The target is a T9SS C-terminal target domain-containing protein from Flavobacteriaceae.

Target sequence: MKQKYILYILFSLFISVSGIAQEKKNTSTKTDGIEGLQIFPNPVTNGRIYISTDQNSNSREVEIYDMLGKKVYEVTLYGNNKEINISNLNPGIYLIKVKENNTSATRKLVIK

Starting antibody Fv, with VH and VL each numbered sequentially: VH: QVQLQQSRAELARPGASVKMSCKASGYTGNNYDVQWVKQRPGQALEWIGYINDNRGKNKNNQKFKDKATLTADKSSSTAYMQLSSLTSDDSAVYYCARITTTRDYWGQGTTLTVSS VL: DIVLTQSPAILSVTPGDSVSLSCRASQSEDKVVHWYQQRSHESPRLLITYISFLFSGIPSRFSGNGSGTDFTLNINSVETEDFGMYFCQQGTKQNDTFGGGTKLEIK

Modelled complex:
């Protein structure tokens, strides 16, 4: 019993330290779009989300699509502005796309 | 309980028009998109369009631009679809739907038969 | 307009088999792809949103993947309740479109 938990803990720590495979992830991240992209909170309940990346970009474009592929929100964030107000969007499941320096990434966004 | 209740089956002549309804019950608000989908017997689904009765926005599939007119009555939580200039190709089951973060709600379908 | 081609048209299996259903789009865009199930004489039911996100309440034996123009719905260990039609859908700036469907039937 305890040996199993120790193995799971070591495996979890090994997976966290497998972030040491950053060289492979750097290559994959460049293929996958924007390195260090975080969009939070997700789910969002108060209509405000924040976008951060590892790159220090002067601007980034944000687009939000509904399930029908309709663009329901778009904004360009400049400088240190990371906050997006989406309180006018209905609760639902959305696709959020971020473009930065000719690269892009998409994530599921859940609005509650 | 949220339910989408669609109007009864329709029988129509070519060239006529029909208007179908999709009434939502169990909702506390009026701020929703209603999708409309066509399905001919044994065939694929076809997206017709959507309407939001609270925001006044709607969009039709270009294929249905001159065929289907989507409207809504906010006070009764009812969406409508009118089909015009009917032909036999319009014979199908028509569904309305609303999709939330946790559930998809579909009406039971309205069967339209267009016969000469 | 985007055309979605689903294959195979008919897939005959025994309960317990694992299957993959294909949906190929004629164009690759920043568009959404969803999967629906329709059992005989029923309204459609949403299974997968945005290629791979399992909708709430859907059994974990369903999964989705894909990129570019090629999308797949997987069903691990088919159960008797899974027989029916499966449709993919992709939204576009101009129109949403559905694939032609795959019928999953008992062998």
């Amino acid at each position: 019993m305890k040996q199993k938990y120790i193995l799971y803990i070591l495996f979890s720590l090994f997976i966290s330290v497998s972030g040491i495979a950053q060289e492979k992830k750097n290559t994959s991240t460049k293929t996958d779009g924007i390195e260090g992209l975080q969009i939070f909170p997700n789910p969002v309940t108060n209509g405000r989300i924040y976008i951060s990346t590892d790159q220090n970009s002067n601007s980034r474009e944000v687009e939000i699509y509904d399930m029908l592929g309709k663009k329901v929100y778009e904004v360009t964030l400049y400088g240190n502005n990371k906050e997006i107000n989406i309180s006018n969007l209905n609760p639902g499941i959305y696709l959020i796309k971020v473009k930065e320096n000719n690269t892009s990434a998409t994530r599921k966004l859940v609005i509650k | 309980q949220v339910q989408l209740q669609q109007s009864r089956a329709e029988l129509a002549r070519p060239g006529a028009s029909v208007k179908m309804s999709c009434k939502a019950s169990g909702y506390t608000g009026n701020n929703y998109d209603v999708q409309w989908v066509k399905q001919r017997p044994g065939q694929a689904l076809e997206w017709i369009g959507y309407i939001n009765d609270n925001r006044g926005k709607n969009k039709n599939n270009q294929k249905f631009k001159d065929k289907a007119t989507l409207t809504a009555d906010k006070s009764s939580s009812t969406a409508y679809m009118q089909l015009s200039s009917l032909t036999s190709d319009d014979s199908a089951v028509y569904y309305c739907a609303r999709i939330t973060t946790t559930r998809d709600y579909w009406g039971q379908g309205t069967t339209l038969t267009v016969s000469s | 307009d985007i055309v979605l081609t689903q294959s195979p048209a008919i897939l005959s299996v025994t309960p317990g088999d694992s299957v993959s259903l294909s949906c190929r789009a004629s164009q690759s865009e920043d568009k959404v792809v969803h999967w629906y199930q329709q059992r005989s004489h029923e309204s459609p039911r949403l299974l997968i949103t945005y290629i791979s996100f399992l909708f709430s309440g859907i059994p974990s034996r369903f999964s989705g993947n894909g990129s570019g123009t090629d999308f797949t719905l997987n069903i691990n260990s088919v159960e008797t309740e899974d027989f029916g039609m499966y449709f993919c859908q992709q939204g576009t700036k101009q129109n949403d479109t559905f694939g032609g469907g795959t019928k999953l039937e008992i062998k």

All structures and binding outcomes here are computed predictions, not experimental measurements.

## Candidate 1

Changing VH Gln35 to Lys in CDR-H1 and VH Asn52 to Ser in CDR-H2 gives a candidate that underperforms the starting design in silico. Neither antibody settles into a reliable pose, so no contact explains the difference. The starting design remains the parent.

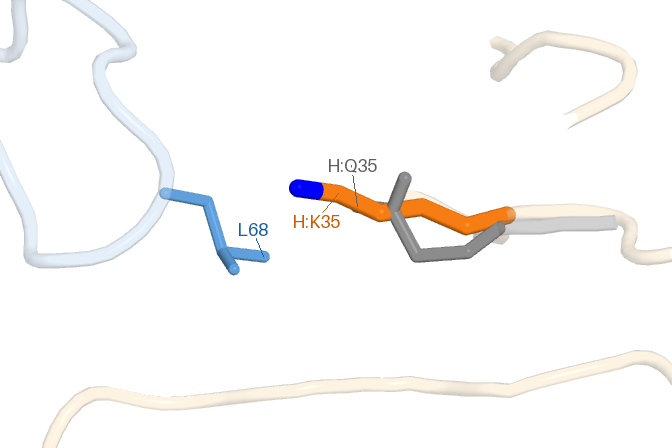
VH Gln35 to Lys near target Leu68, with the old side chain gray, the new one orange and target residues blue. Dashes in these pictures mark polar contacts in a single prediction; only those that persist from model to model count as bonds in the text.

## Candidate 2

With VL Asp30 to Glu and VL Ser52 to Asp, the antibody is expected to be a stronger binder and becomes the parent. A defined pose emerges, in which Glu30 of CDR-L1 forms a salt bridge with target Lys97, plausibly helped by its extra methylene. Asp52 of CDR-L2 makes no lasting contact, but neither substitution is tested alone.

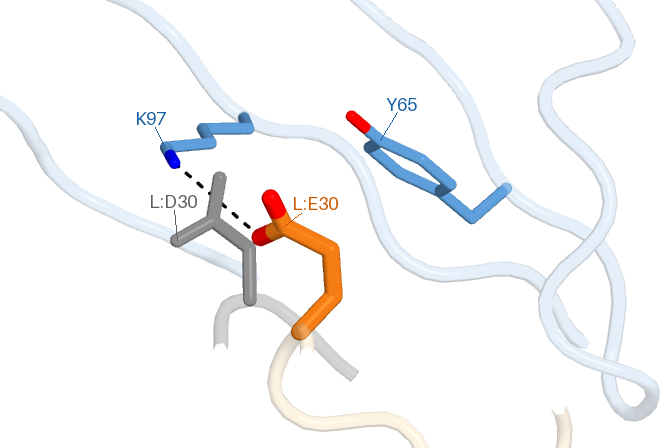
VL Asp30 to Glu, with target Tyr65 and Lys97.

## Candidate 3

VL Lys31 to Leu underperforms by a wide margin in silico. The parent's lysine hydrogen-bonds to target Thr106, which a leucine side chain cannot do, and the candidate has no reliable pose. This CDR-L1 position seems to need a long side chain with a polar tip.

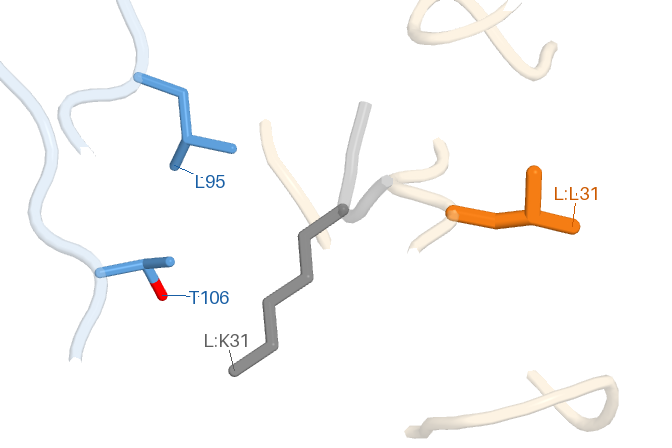
VL Lys31 to Leu, with target Leu95 and Thr106.

## Candidate 4

This candidate combines VH Arg55 to Thr, VH Thr101 to Gly, VL Lys31 to Ile and VL Phe53 to Ile, and is expected to be a much weaker binder. In the parent, Arg55 and Lys31 hydrogen-bond to target Asn90 and Thr106, respectively. Thr101 rests against target Gly92, Ile93 and Val110, and Phe53 against target Lys108. With all four altered, the pose becomes uncertain, and the blame cannot be divided.

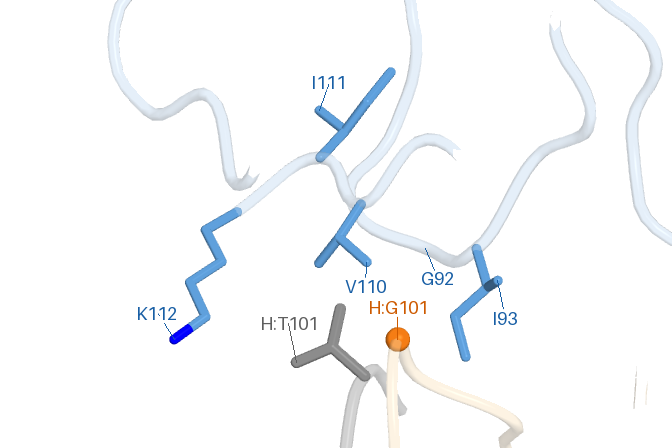
VH Thr101 to Gly, with target Gly92, Ile93 and Val110.

## Candidate 5

VH Asn30 to Lys performs on a par with the parent in silico and is not kept. Asn30's contact with target Pro91 disappears, while VH Arg55 gains a hydrogen bond to the backbone of target Ser87. The changes may offset each other, or this CDR-H1 contact may matter little.

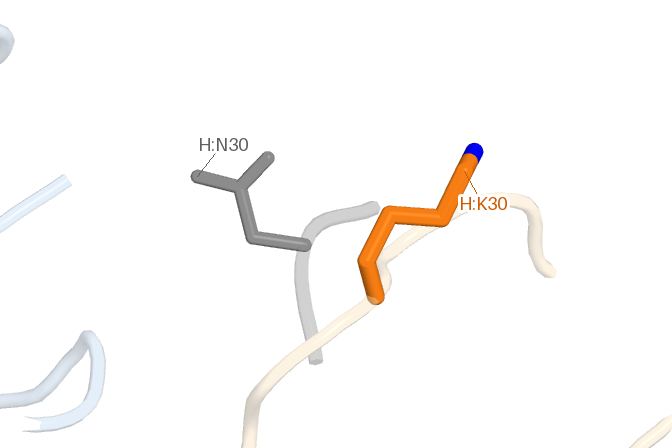
VH Asn30 to Lys, with no target residue close enough to be drawn.

## Candidate 6

Together, VH Thr100 to Pro, VL Val32 to Ile, VL His34 to Phe and VL Tyr50 to Trp underperform heavily in silico. Thr100 only grazes target Ile93, and Val32 lies against target Met67 and Gly69. His34 hydrogen-bonds to the backbone of target Met67, while Tyr50 bonds to the backbones of target Met67 and Ile93 amid extensive packing. Removing the imidazole and the phenolic hydroxyl may be why no stable pose remains, though neither loss is isolated.

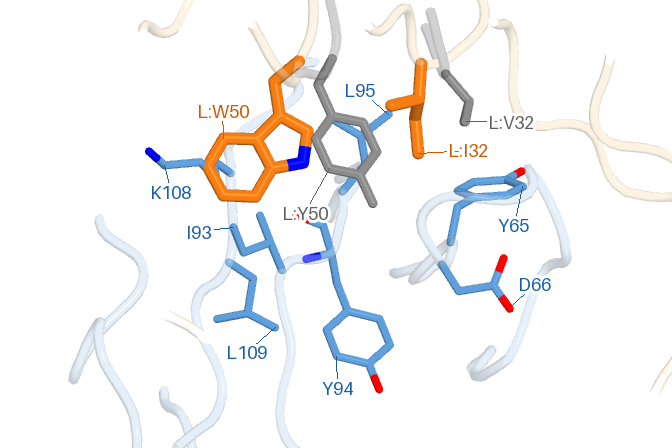
VL Tyr50 to Trp and VL Val32 to Ile, with target Tyr65, Ile93, Tyr94 and Leu95.

## Candidate 7

The substitutions VH Asn30 to Thr, Asn52 to Asp, Arg55 to Thr and Thr101 to Gly are expected to give a weaker binder. The antibody adopts a different pose. Thr30 trades target Pro91 for a hydrogen bond to target Asn90, but CDR-H2 positions 52 and 55 both lose touch with that asparagine. Gly101 only skims target Pro91, Gly92 and Ile93, where threonine packed more closely. The new bond apparently does not cover these losses.

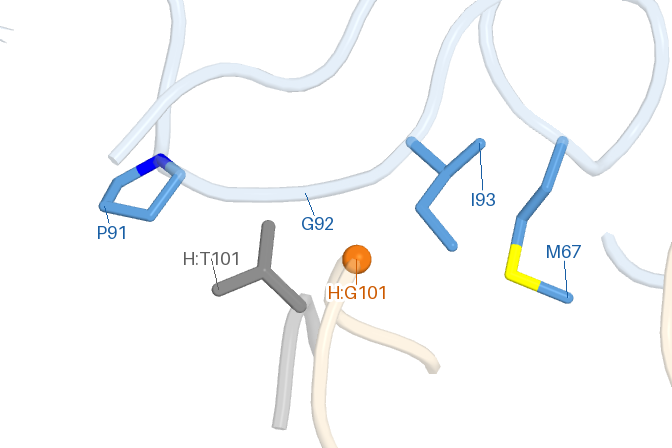
VH Thr101 to Gly, with target Met67, Pro91, Gly92 and Ile93.

## Candidate 8

A candidate carrying VH Asn30 to Asp, VH Asn52 to Gly, VH Ile99 to Val and VL Phe55 to Val is expected to be a far weaker binder. It has no dependable pose. The parent's asparagines touch the target's Asn90–Pro91 loop, Ile99 meets target Met67, and Phe55 covers target Ile93. Shrinking the last two probably leaves hydrophobic surface poorly covered, although any of the four could contribute.

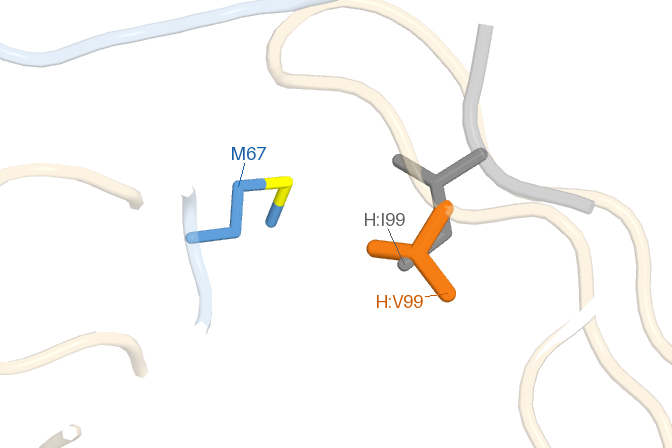
VH Ile99 to Val, with target Met67.

## Candidate 9

VH Gln35 to Arg is expected to leave binding essentially unchanged, so the parent stays. Glutamine brushes target Leu68, and arginine brushes both Leu68 and Met67. These nonpolar side chains offer the new charge no partner, which may be why the extra reach earns nothing.

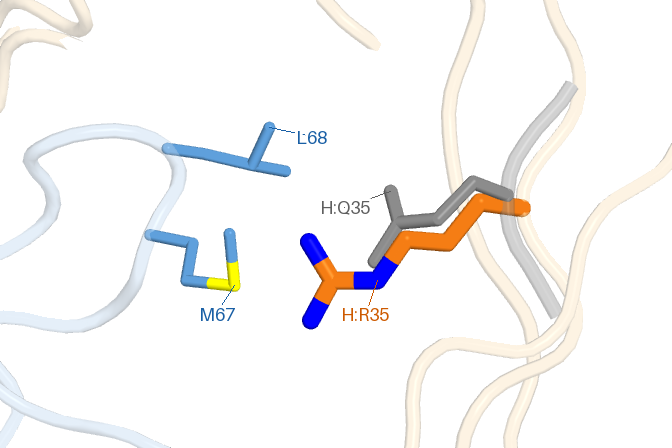
VH Gln35 to Arg, with target Met67 and Leu68.

## Candidate 10

Pairing VL Glu30 to Lys with VL Thr92 to Ile underperforms sharply in silico. The first puts a positive charge where the parent has a salt bridge to target Lys97. The second alters a CDR-L3 residue whose backbone hydrogen-bonds to that of target Leu68. Repulsion could explain the loss of a defined pose, but so could a disturbed loop.

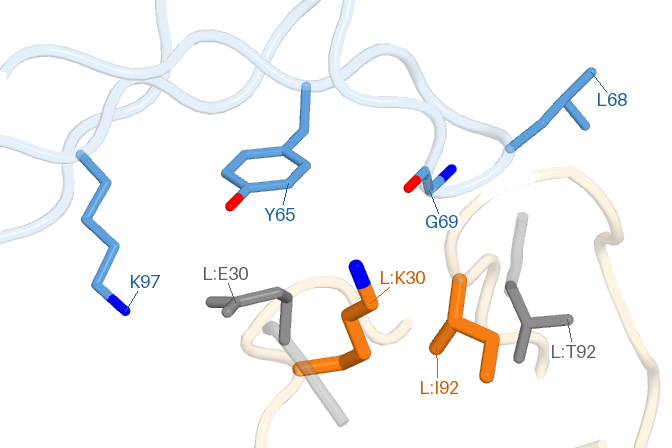
VL Glu30 to Lys and VL Thr92 to Ile, with target Tyr65, Leu68, Gly69 and Lys97.

## Candidate 11

VL Asp96 to Leu outperforms the parent in silico and takes its place. Aspartate sits at the edge of contact with target Leu68, whereas leucine packs against it. Replacing a carboxylate beside a hydrophobic side chain likely improves the fit and avoids the cost of stripping water from a charge. Beyond this CDR-L3 site, VL Lys31 gains a salt bridge with target Asp32.

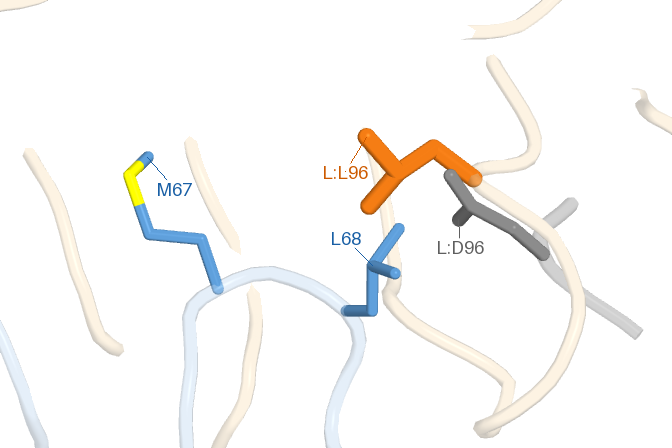
VL Asp96 to Leu, with target Met67 and Leu68.

## Candidate 12

With VH Thr100 to Ser and VL Phe53 to Tyr, the candidate is expected to be a weaker binder. Ser100 loses threonine's light touch on target Ile93, and the ring at 53 moves from target Arg107 and Lys108 to Ile93 and Lys108. As the pose shifts, VH Thr101 picks up target Pro91, but VL Lys31 loses its salt bridge with target Asp32. The cost may lie in this rearrangement more than in either side chain.

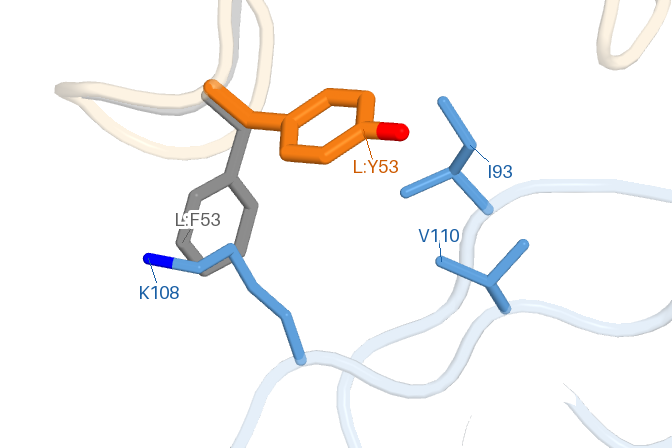
VL Phe53 to Tyr, with target Ile93, Lys108 and Val110.

## Candidate 13

VL Gly91 to Pro plus VL Leu96 to His greatly underperforms in silico. Gly91 lies just within reach of target Met67, Leu68 and Gly69, where a proline could crowd the loop or distort CDR-L3. Histidine also replaces the leucine against target Leu68 with a more polar ring. Either might account for the lack of a reliable pose.

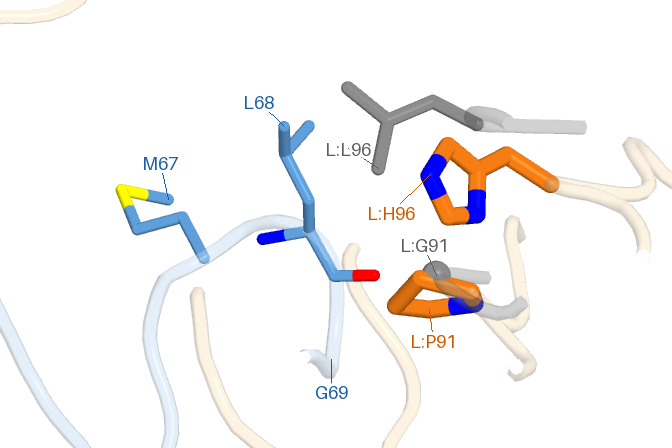
VL Gly91 to Pro and VL Leu96 to His, with target Met67, Leu68 and Gly69.

## Candidate 14

Combining VH Thr101 to Ser with VL Lys31 to Asn, Leu54 to Glu and Lys93 to Pro is expected to make a much weaker binder. No convincing pose remains. In the parent, Thr101 contacts target Gly92 and Val110, Lys31 pairs with target Asp32, and Leu54 grazes target Lys108. Lys93 shares a backbone hydrogen bond with target Leu68, which proline, rigid and lacking an amide hydrogen, could disrupt. No single cause can be assigned.

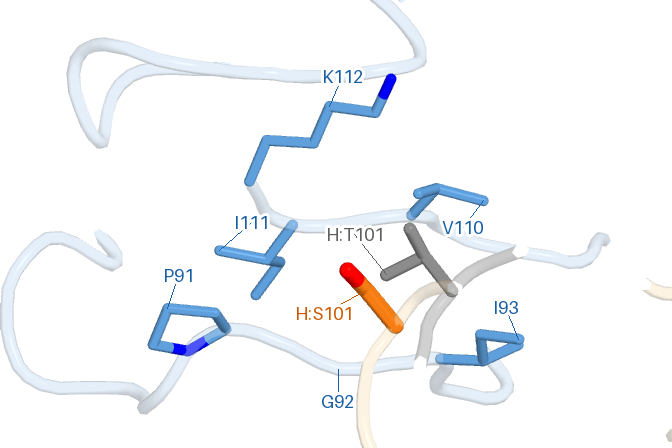
VH Thr101 to Ser, with target Pro91, Gly92, Ile93 and Val110.

## Candidate 15

In silico, VL Thr49 to Arg underperforms severely. This framework threonine lightly touches target Met67 and Ile93, and with arginine the pose is no longer defined. A long, charged side chain probably finds neither room nor a partner between these hydrophobic residues.

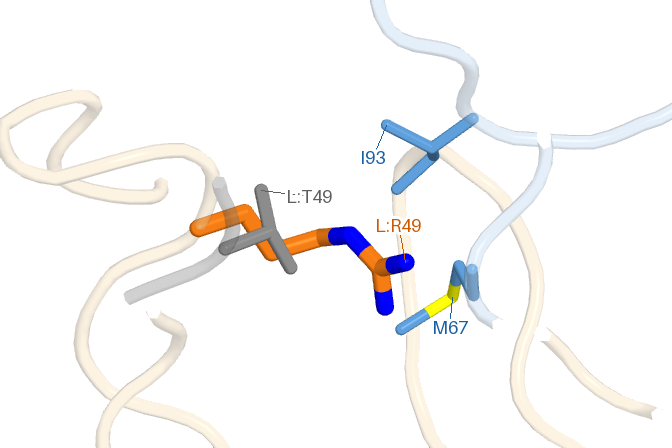
VL Thr49 to Arg, with target Met67 and Ile93.

## Candidate 16

The set VH Thr100 to Ser, VH Thr101 to Gly, VL Val32 to Phe and VL Phe53 to Tyr outperforms the parent in silico and is carried forward. In CDR-H3, Ser100 grazes target Pro91 instead of Ile93, and Gly101 exchanges packing against target Gly92 and Val110 for a backbone hydrogen bond with Pro91. Phe32 gives up target Met67, keeps Gly69 and reaches Tyr65 and Leu95, a largely hydrophobic surface suited to a ring. Tyr53 leaves target Arg107 to span Ile93, Lys108 and Val110.

Elsewhere, VH Asp33 gains target Leu68, VL Leu46 gains target Met67, VH Tyr32 moves from target Pro91 to Asn90, and VL Glu30 leaves target Tyr65. Ser100 and Tyr53 lose ground as a pair in candidate 12, so Gly101, Phe32 or both make the difference. Gly101 also appears in the poorer candidates 4 and 7, so its value may depend on context.

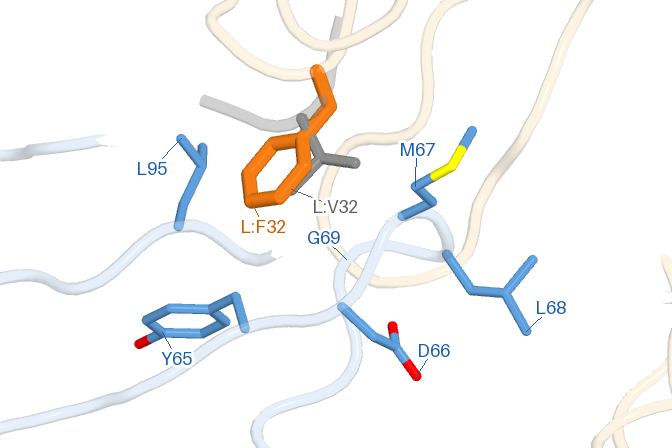
VL Val32 to Phe, with target Tyr65, Met67, Gly69 and Leu95.

## Candidate 17

On this parent, VL Lys31 to Leu is expected to give a weaker binder. Lysine now packs against target Thr106, while leucine makes no steady contact. The pose shifts, costing VL Phe32 its contacts with target Tyr65 and Gly69, and VL His34 its hydrogen bond to the backbone of target Met67. Lysine's reach seems to help hold CDR-L1 in place.

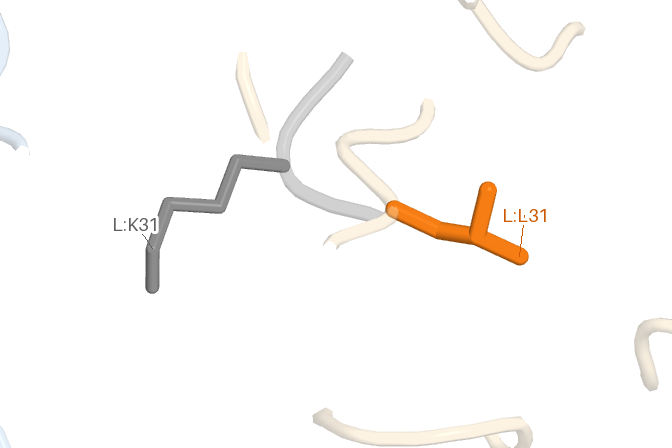
VL Lys31 to Leu, with no target residue near enough to appear.

## Candidate 18

VH Ile99 to Leu together with VL Leu96 to Ile underperforms in silico. Ile96 still packs against target Leu68, but Leu99 loosens the contact with target Met67. Although VH Thr102 gains target Pro91, VH Gly101 loses its backbone bond there, and VH Asp33 and Tyr50 lose target Leu68. Both swaps preserve size, so branching appears to matter at one or both positions.

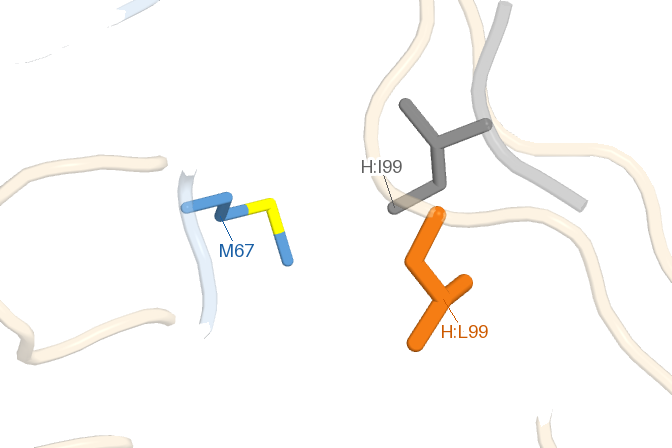
VH Ile99 to Leu, with target Met67.

## The final design and what the target favors

Candidate 16 is the best overall and is expected to be a far stronger binder than the starting design, with moderate confidence in its modelled interface. It carries VH Ser100 and Gly101, and VL Glu30, Phe32, Asp52, Tyr53 and Leu96.

Final sequences: VH: QVQLQQSRAELARPGASVKMSCKASGYTGNNYDVQWVKQRPGQALEWIGYINDNRGKNKNNQKFKDKATLTADKSSSTAYMQLSSLTSDDSAVYYCARISGTRDYWGQGTTLTVSS VL: DIVLTQSPAILSVTPGDSVSLSCRASQSEEKFVHWYQQRSHESPRLLITYIDYLFSGIPSRFSGNGSGTDFTLNINSVETEDFGMYFCQQGTKQNLTFGGGTKLEIK

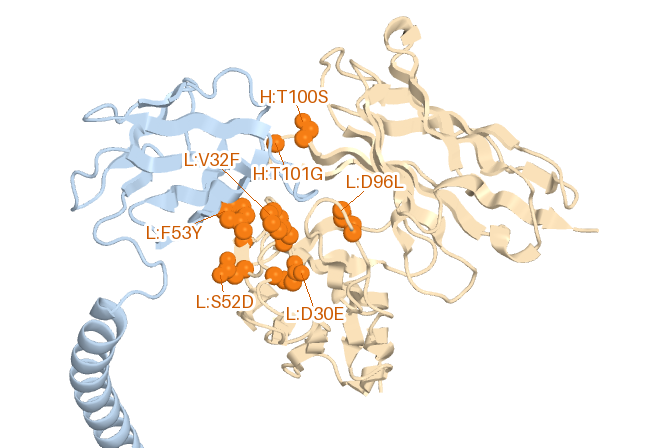
The final complex, with the target pale blue, the binder pale orange and side chains that differ from the start as orange spheres.

The predictions favor hydrophobic packing around the target's Met67–Leu68 loop and neighboring strands. VH Ile99 and VL Leu46 and Thr49 meet Met67, while VL Leu96 and VH Tyr50 meet Leu68. Aromatic rings suit the strands: VL Phe32 on target Tyr65 and Leu95, VL Tyr53 on target Ile93, Lys108 and Val110, and VL Phe55 on Ile93.

The target's backbone appears to want hydrogen-bond partners. VL Tyr50 bonds to target Asp66, Met67 and Ile93, VL His34 to Met67, and the main chains of VL Gln94 and VH Gly101 to Leu68 and Pro91, respectively. Acidic side chains suit the target's lysines, with VL Asp52 pairing with Lys108 and VH Asp33 with Lys70, although Asp33 also lies near the like charge of target Asp66. VL Glu30's earlier salt bridge is absent from the final model.

The clearest predicted preferences, from single substitutions, are to keep lysine rather than leucine at VL 31, use leucine rather than aspartate at VL 96, and avoid arginine at VL 49. Less certainly, because they come in combinations, the predictions disfavor prolines in CDR-L3, lysine at VL 30, replacing VL His34 or Tyr50, and shrinking or reshaping the side chains against target Met67 and Leu68.